Side-chain requirements for a minibinder against Mahella MazG

The binder covered a largely helical surface of the MazG nucleotide pyrophosphohydrolase from Mahella, where hydrophobic side chains lay among polar and charged ones. Nothing was tested at the bench, and all structures and binding outcomes here were computed.

Target sequence: MHLNWNAMRDEVNDLLDTKGFKESLNNKWQLAALLHTEVVELQLADNTDEEELELADLFIRALNLVIANDMDLSQCDFSDTSWMTLLKQNRDFRAVDCLNYAIVQYTEAIKKHKGLTEENHSIIMILQALIQYADILGLDINHIFRRKMDINWGRPYRYGTGMEEPAYS

Starting binder, 78 residues: SELAERAAKEVQRKRERGETFSEADQANLAIAAFAAANRDDDEFDLDDDVGDDEFADLFDEALNMTPEELQEFLESLS

Co-folded model of the target and the binder:
Amino acid sequence: MHLNWNAMRDEVNDLLDTKGFKESLNNKWQLAALLHTEVVELQLADNTDEEELELADLFIRALNLVIANDMDLSQCDFSDTSWMTLLKQNRDFRAVDCLNYAIVQYTEAIKKHKGLTEENHSIIMILQALIQYADILGLDINHIFRRKMDINWGRPYRYGTGMEEPAYS
Amino acid sequence: SELAERAAKEVQRKRERGETFSEADQANLAIAAFAAANRDDDEFDLDDDVGDDEFADLFDEALNMTPEELQEFLESLS
Repeated sequence: MHLNWNAMRDEVNDLLDTKGFKESLNNKWQLAALLHTEVVELQLADNTDEEELELADLFIRALNLVIANDMDLSQCDFSDTSWMTLLKQNRDFRAVDCLNYAIVQYTEAIKKHKGLTEENHSIIMILQALIQYADILGLDINHIFRRKMDINWGRPYRYGTGMEEPAYS
Repeated sequence: SELAERAAKEVQRKRERGETFSEADQANLAIAAFAAANRDDDEFDLDDDVGDDEFADLFDEALNMTPEELQEFLESLS
């Protein structure tokens, strides 16, 4: 599977700008709360279709963090996944448990003011855990991302009208 | 909220089966339910009345909850 992370980030950025959500990137606690919400919705999904859409939402939420921290993903190292291997071996973690752990690491970094280096490390961990989760489900990240972004682009309101919760959260 | 209700049911199911919770599981469930309960009906964002300190305090508490405490918390938000 080939992923153009910076192209995906750039499209999410264009979406946020067009739909009027760029200012939401200034509140990292709110971004963290939405991550926690999405991962719980993924875990509680009632069917495969809902699970795919929630997983795509998580990728988009993780890319919101990338945009907020101005990360260049082409310069990031995704190769060291040993932290997931150790958790699986030592604590019997499933893929979703690794994802939960990574999201908690981000919130911990924000809460303790650990700085951008630690924030960015946890964001990479989230992306690594999401890639593993998609792989275990046999899902093409490019496909589910395209599907969810098309839904988001088709939504009619971002500026003071009602919101469609299933597609954006 | 609906999310808090579903989360409470899942915690109850795990408790009945003797399944365990990681600290991350507890934090995710508590935070998600709290965030969902504090949203306006028409918005994706948290309610303006929810402050960073309250969210941070809940995060710390959730990491140390017992399964019984977690279930009670989630039910209180349902």

At the start, the binder's first helix rested on target L44, its second crossed target H36, T37, V40 and N100, and its third lay against target W29 and the stretch from V104 to K111. A loop joined the second and third helices. Each mutant carried substitutions in the binder and was compared with the parent, the best design up to that point.

1. Modelling of E23L, E43Y, D52Q and F59Y together indicated greatly impaired binding. Binder F59 had nestled among target V104, T107, E108 and K111, but tyrosine kept only T107, and the binder shifted. Binder Q52 still met target W29, while L23 and Y43 made no lasting contact. The added hydroxyl at 59 may have fitted poorly, although it was not tested alone.

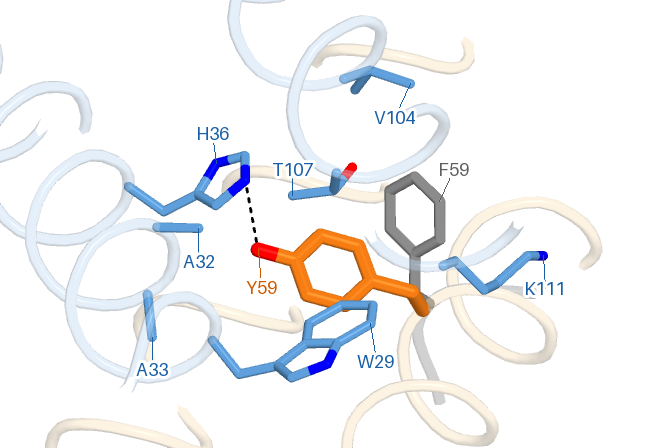
F59Y near target W29, V104, T107 and K111, with the old side chain gray, the new one orange and target residues blue. Here and below, any dashes link polar atoms that lie close in one sampled model; the text counts only contacts that most of the models share.

2. The complex bearing E10P, S22D, N28I and F44L was likely much looser than the parent's. No reliable pose emerged. Proline could have disrupted the first helix where it met target L44, and isoleucine could not reproduce binder N28's hydrogen bonds to target H36 and N100. Neither could be singled out.

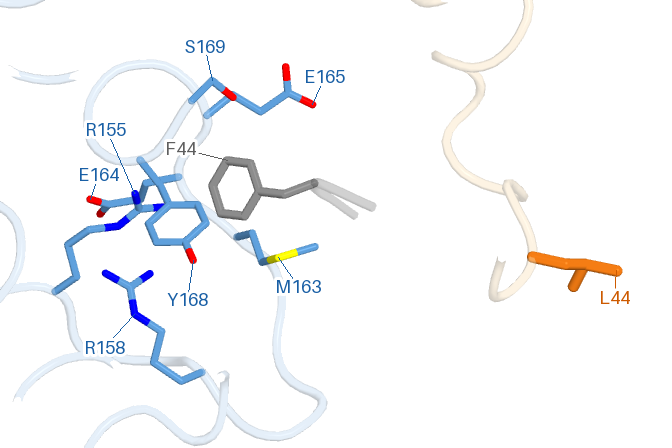
F44L, overlaid on the parent's pose, near target R158, M163 and Y168.

3. With F59H introduced, predicted affinity fell. Histidine formed hydrogen bonds to target T107 and E108 and touched W29 and V104, but gave up K111. The new bonds apparently did not repay the loss of a larger, nonpolar ring.

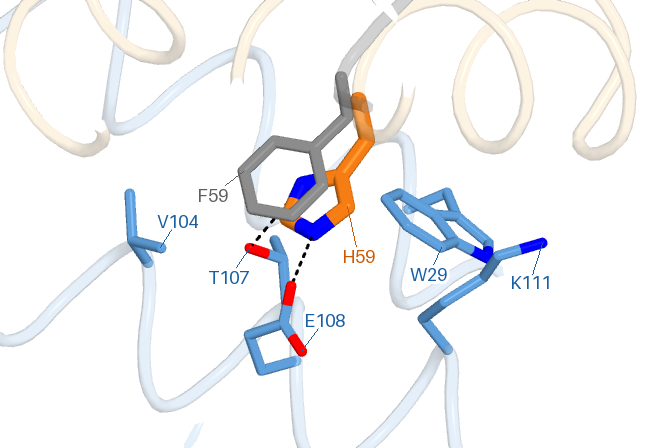
F59H among target W29, V104, T107, E108 and K111.

4. Binding was modelled for A32I, which hurt it badly. Alanine in the second helix had sat against target T37 and V40, and with isoleucine the binder could not be placed confidently. The helices probably approached too closely for a branched side chain.

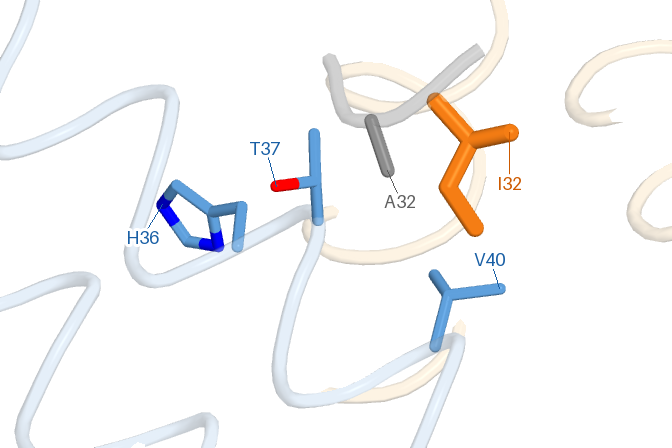
A32I beside target H36, T37 and V40.

5. Modelling of E23K, L29R, F44W and L63Y indicated essentially unaltered binding. In the loop, binder W44 lay against target L16, F21, R61 and Y159, whereas phenylalanine had touched Y168. Binder R29 traded a nonpolar contact with target V40 for a hydrogen bond to Q43, and binder D25 lost its bond to target N100. Gains and losses may have cancelled, and the parent was kept.

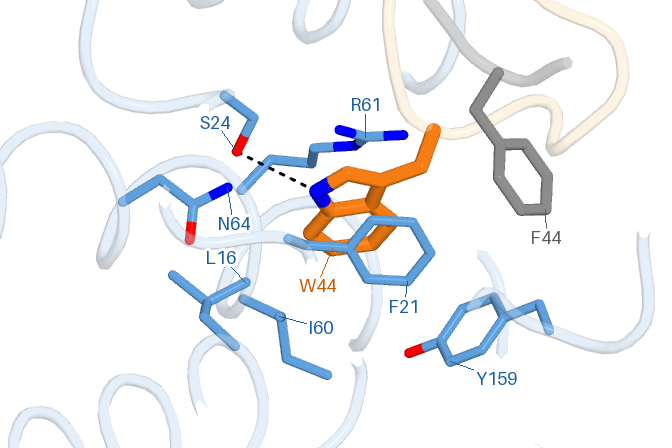
F44W with target L16, F21, R61 and Y159.

6. The complex bearing L3K was likely far looser than the parent's. Leucine in the first helix had only grazed target T37, V40, E41 and L44, yet lysine left no dependable pose. Such light contacts did not explain the size of the loss.

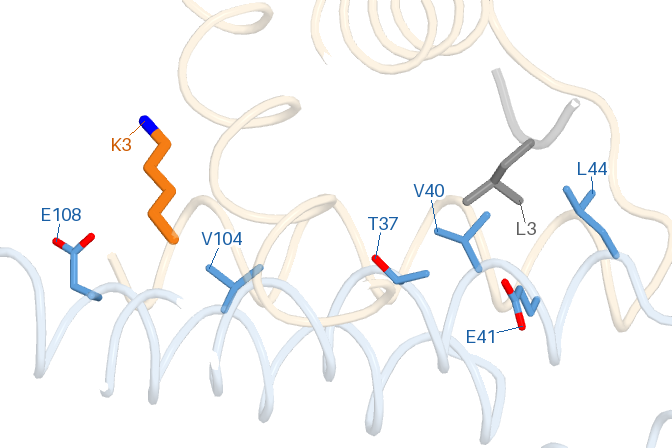
L3K, overlaid on the parent's pose, near target T37, V40, E41 and L44.

7. With N28R introduced, predicted affinity fell steeply. Asparagine in the second helix had fitted against target V39 while hydrogen bonding to H36 and N100. Arginine gave no credible complex, probably because it was too long for that space.

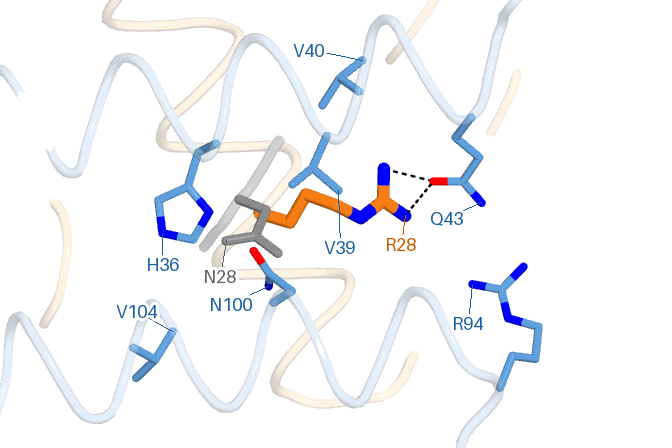
N28R near target H36, V39, V40 and N100.

8. Binding was modelled for L46W, which neither helped nor hurt appreciably. Both side chains at this loop position leaned on target Q30, so the larger ring found no new partner, and binder A32 lost touch with target T37. Leucine was retained.

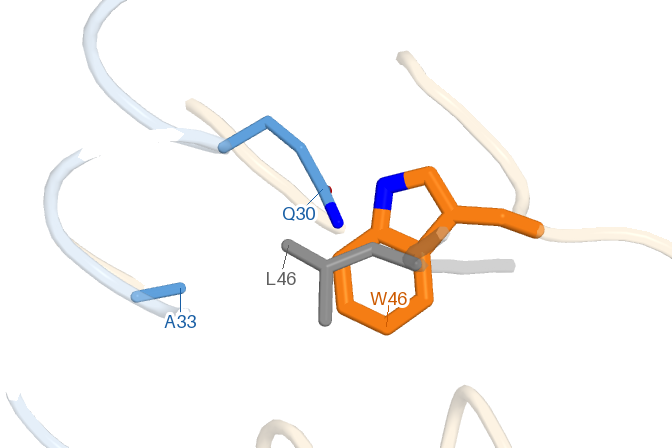
L46W beside target Q30 and A33.

9. Modelling of L3Q indicated severely impaired binding. As with lysine, no trustworthy pose remained. Glutamine is uncharged, so the shared problem was probably the loss of a hydrophobic side chain, whether it served the patch around target V40 or the binder's own fold.

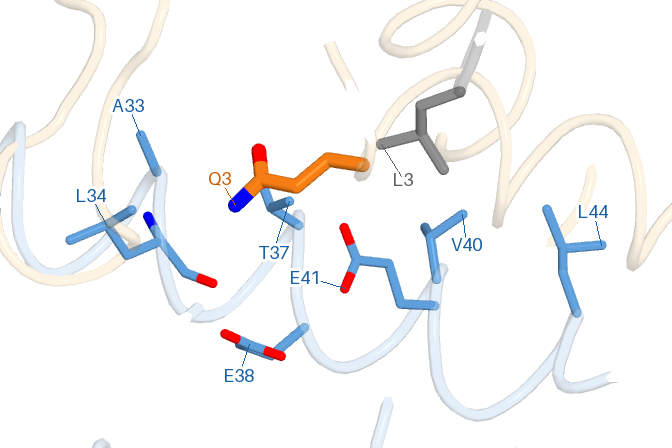
L3Q, overlaid on the parent's pose, near target T37, V40, E41 and L44.

10. The complex bearing A32L, L46Y, A56L and D60G was likely much looser than the parent's. Its arrangement could not be predicted with confidence. Leucines replaced alanines that had faced target T37 and V40 (binder 32) and W29 and K111 (binder 56), and glycine removed a salt bridge to target K111. Crowding at 32 would agree with A32I, but any of these substitutions could have contributed.

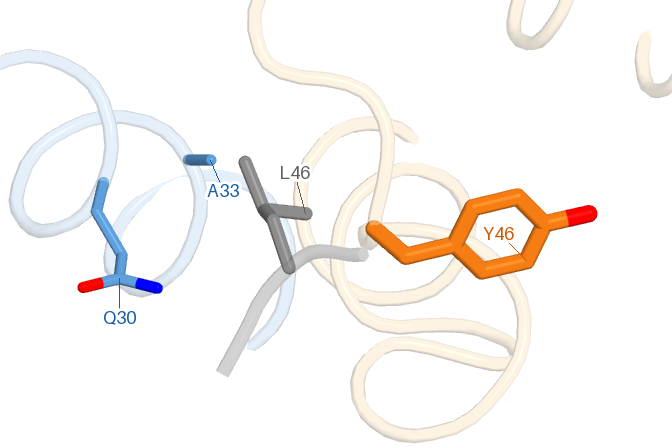
L46Y, overlaid on the parent's pose, beside target Q30 and A33.

11. With R39P introduced, predicted affinity fell. Arginine in the loop had brushed target L34 and T37, while proline made no lasting contact. Binder A32 also lost target T37, although binder D25 gained a salt bridge to target R94. Proline may have constrained the loop unfavorably.

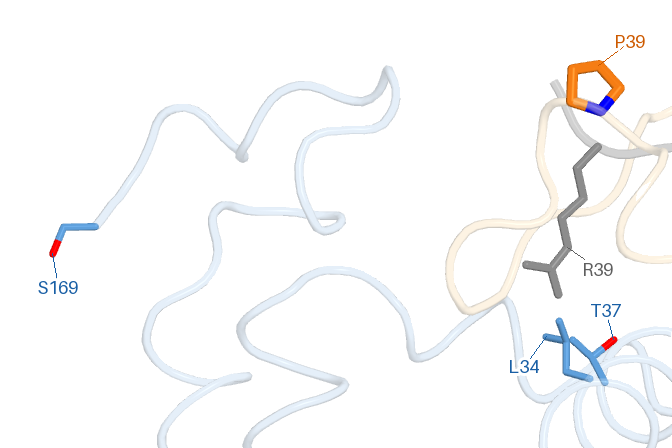
R39P near target L34 and T37.

12. Binding was modelled for E10H, which helped greatly. Histidine in the first helix rested on target L44, as glutamate had. Elsewhere, binder L3 settled against target E41, and binder D42 reached target F21 and formed a salt bridge with R158. Removing a negative charge near the target's acidic D46 and E50 may have helped, but the local contacts did not explain the gain. This mutant became the parent.

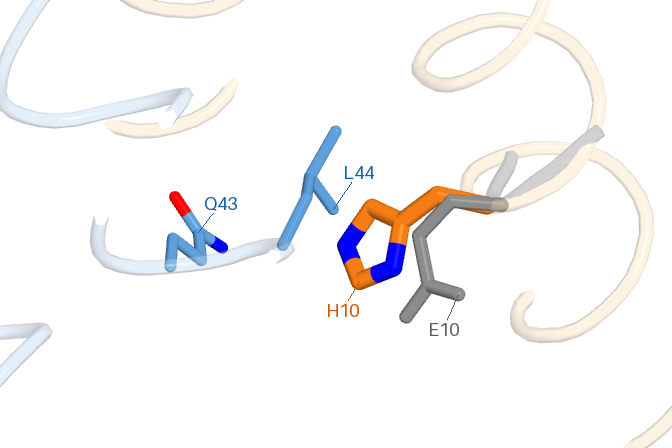
E10H beside target Q43 and L44.

13. Modelling of N28S, F44Y, D45Y and D52N indicated improved binding. In the new parent, binder F44 already lay against target L16, F21, S24 and N64, and tyrosine exchanged N64 for Y159. Binder Y45 gave up aspartate's salt bridge to target R158 but spread across F21, E23, S24 and R158, hydrogen bonding to the S24 backbone. Binder S28 bonded to target H36 and N100, and binder N52 stayed on target W29. Broader aromatic contact was a plausible, unisolated cause. All four substitutions were carried forward.

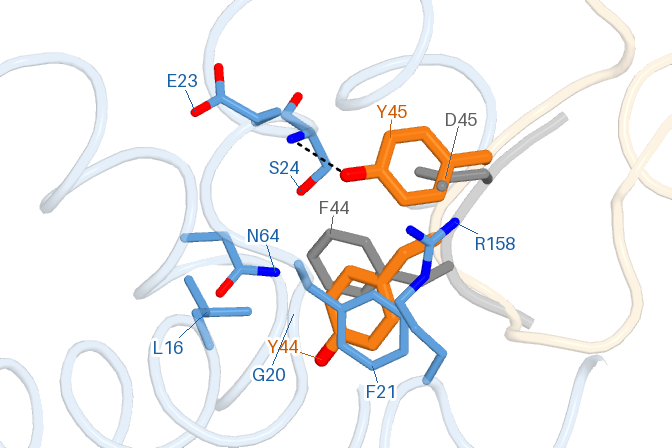
F44Y and D45Y with target L16, F21, E23, S24 and R158.

14. The complex bearing the reversion S28N was likely no different from the parent's. Asparagine bonded to target H36 and the N100 backbone and regained contact with V39. Either small polar residue seemed adequate, suggesting that the previous gain arose elsewhere. Serine stayed.

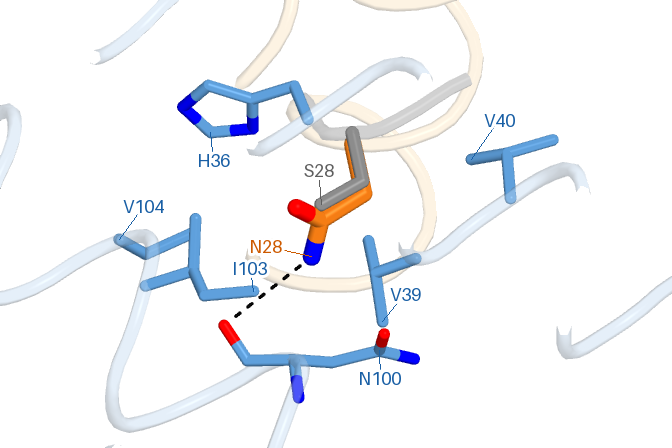
S28N among target H36, V39 and N100.

15. With Y44F, Y45G, N52D and L74I introduced, predicted affinity fell. Glycine lost all of binder Y45's contacts, and binder F44 no longer reached target Y159. Binder D52 still met target W29, and I74 lay outside the interface. Losing the ring at 45 was the likeliest cause, though not a proven one.

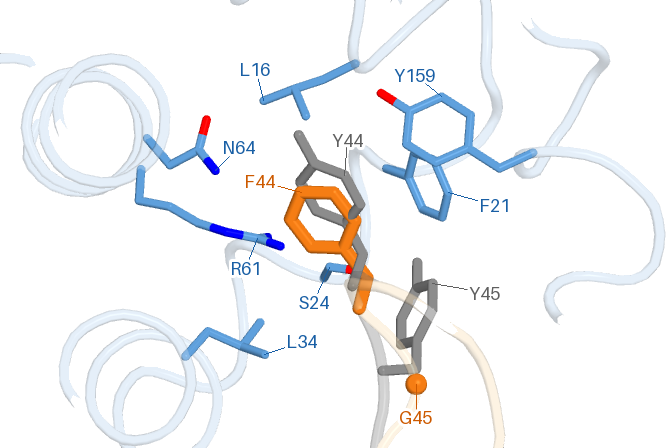
Y44F and Y45G near target L16, F21, S24 and Y159.

16. Binding was modelled for A56M, which hurt it. Alanine in the third helix had sat snugly on target W29, whereas methionine only skimmed W29 and K111. Binder L3 also lost target T37 and V40, and binder A32 lost target H36, suggesting that the longer side chain nudged the binder out of place.

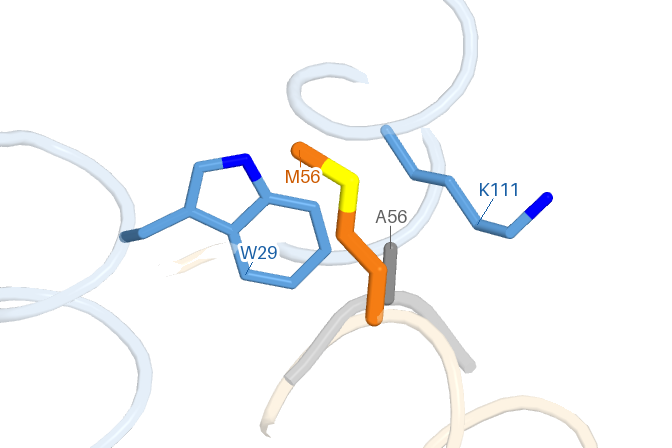
A56M beside target W29 and K111.

17. Modelling of F55L indicated improved binding. Leucine in the third helix kept phenylalanine's contacts with target W29 and A33. Binder D25 gained a salt bridge to target R94, while binder S22 lost contact with target F93. The smaller side chain may have seated better, but the contacts did not settle this. The substitution was kept.

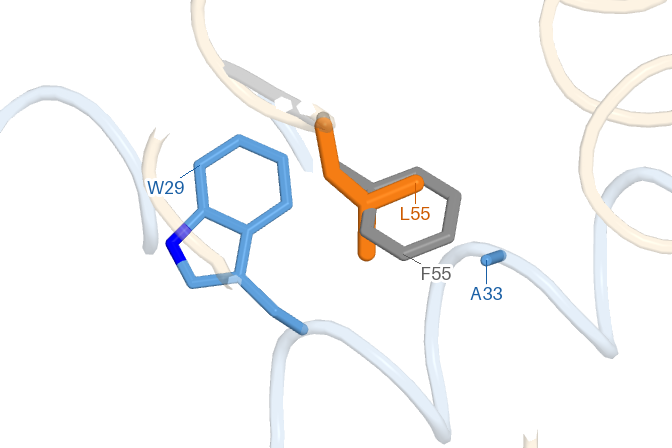
F55L against target W29 and A33.

The best design carried E10H, N28S, F44Y, D45Y, D52N and F55L. It had a confidently modelled interface and was predicted to bind far better than the starting binder.

Final sequence: SELAERAAKHVQRKRERGETFSEADQASLAIAAFAAANRDDDEYYLDDDVGNDELADLFDEALNMTPEELQEFLESLS

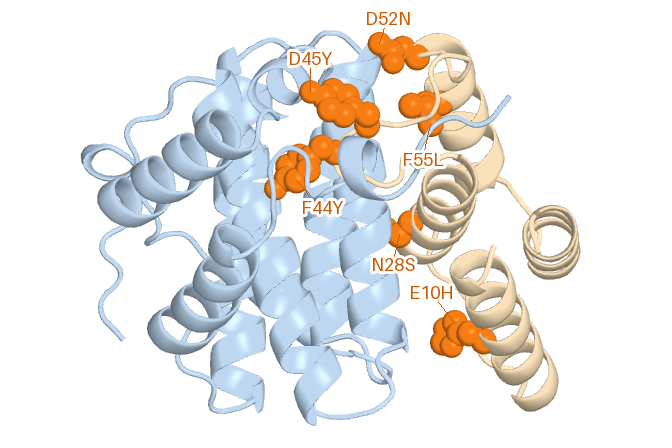
The final complex, with the target pale blue, the binder pale orange and side chains that differ from the start shown as orange spheres.

Along the target's helices, the predictions favored a close fit. Binder position 3 wanted leucine near target T37 and V40, and position 10 preferred histidine to glutamate beside target Q43 and L44. Position 28 suited serine or asparagine, bonding to target H36 and N100. Alanine was favored at 32, against target T37 and V40, and at 56, against target W29. Leucine was preferred at 55, on target W29 and A33, and phenylalanine at 59, between target V104 and K111. The loop accepted more bulk, and its tyrosines at 44 and 45, around target F21 and S24, were favored as part of a group of substitutions. The predictions argued against polar residues at 3, arginine at 28, larger side chains at 32 or 56, proline at 39, histidine at 59 and, less certainly, glycine at 45.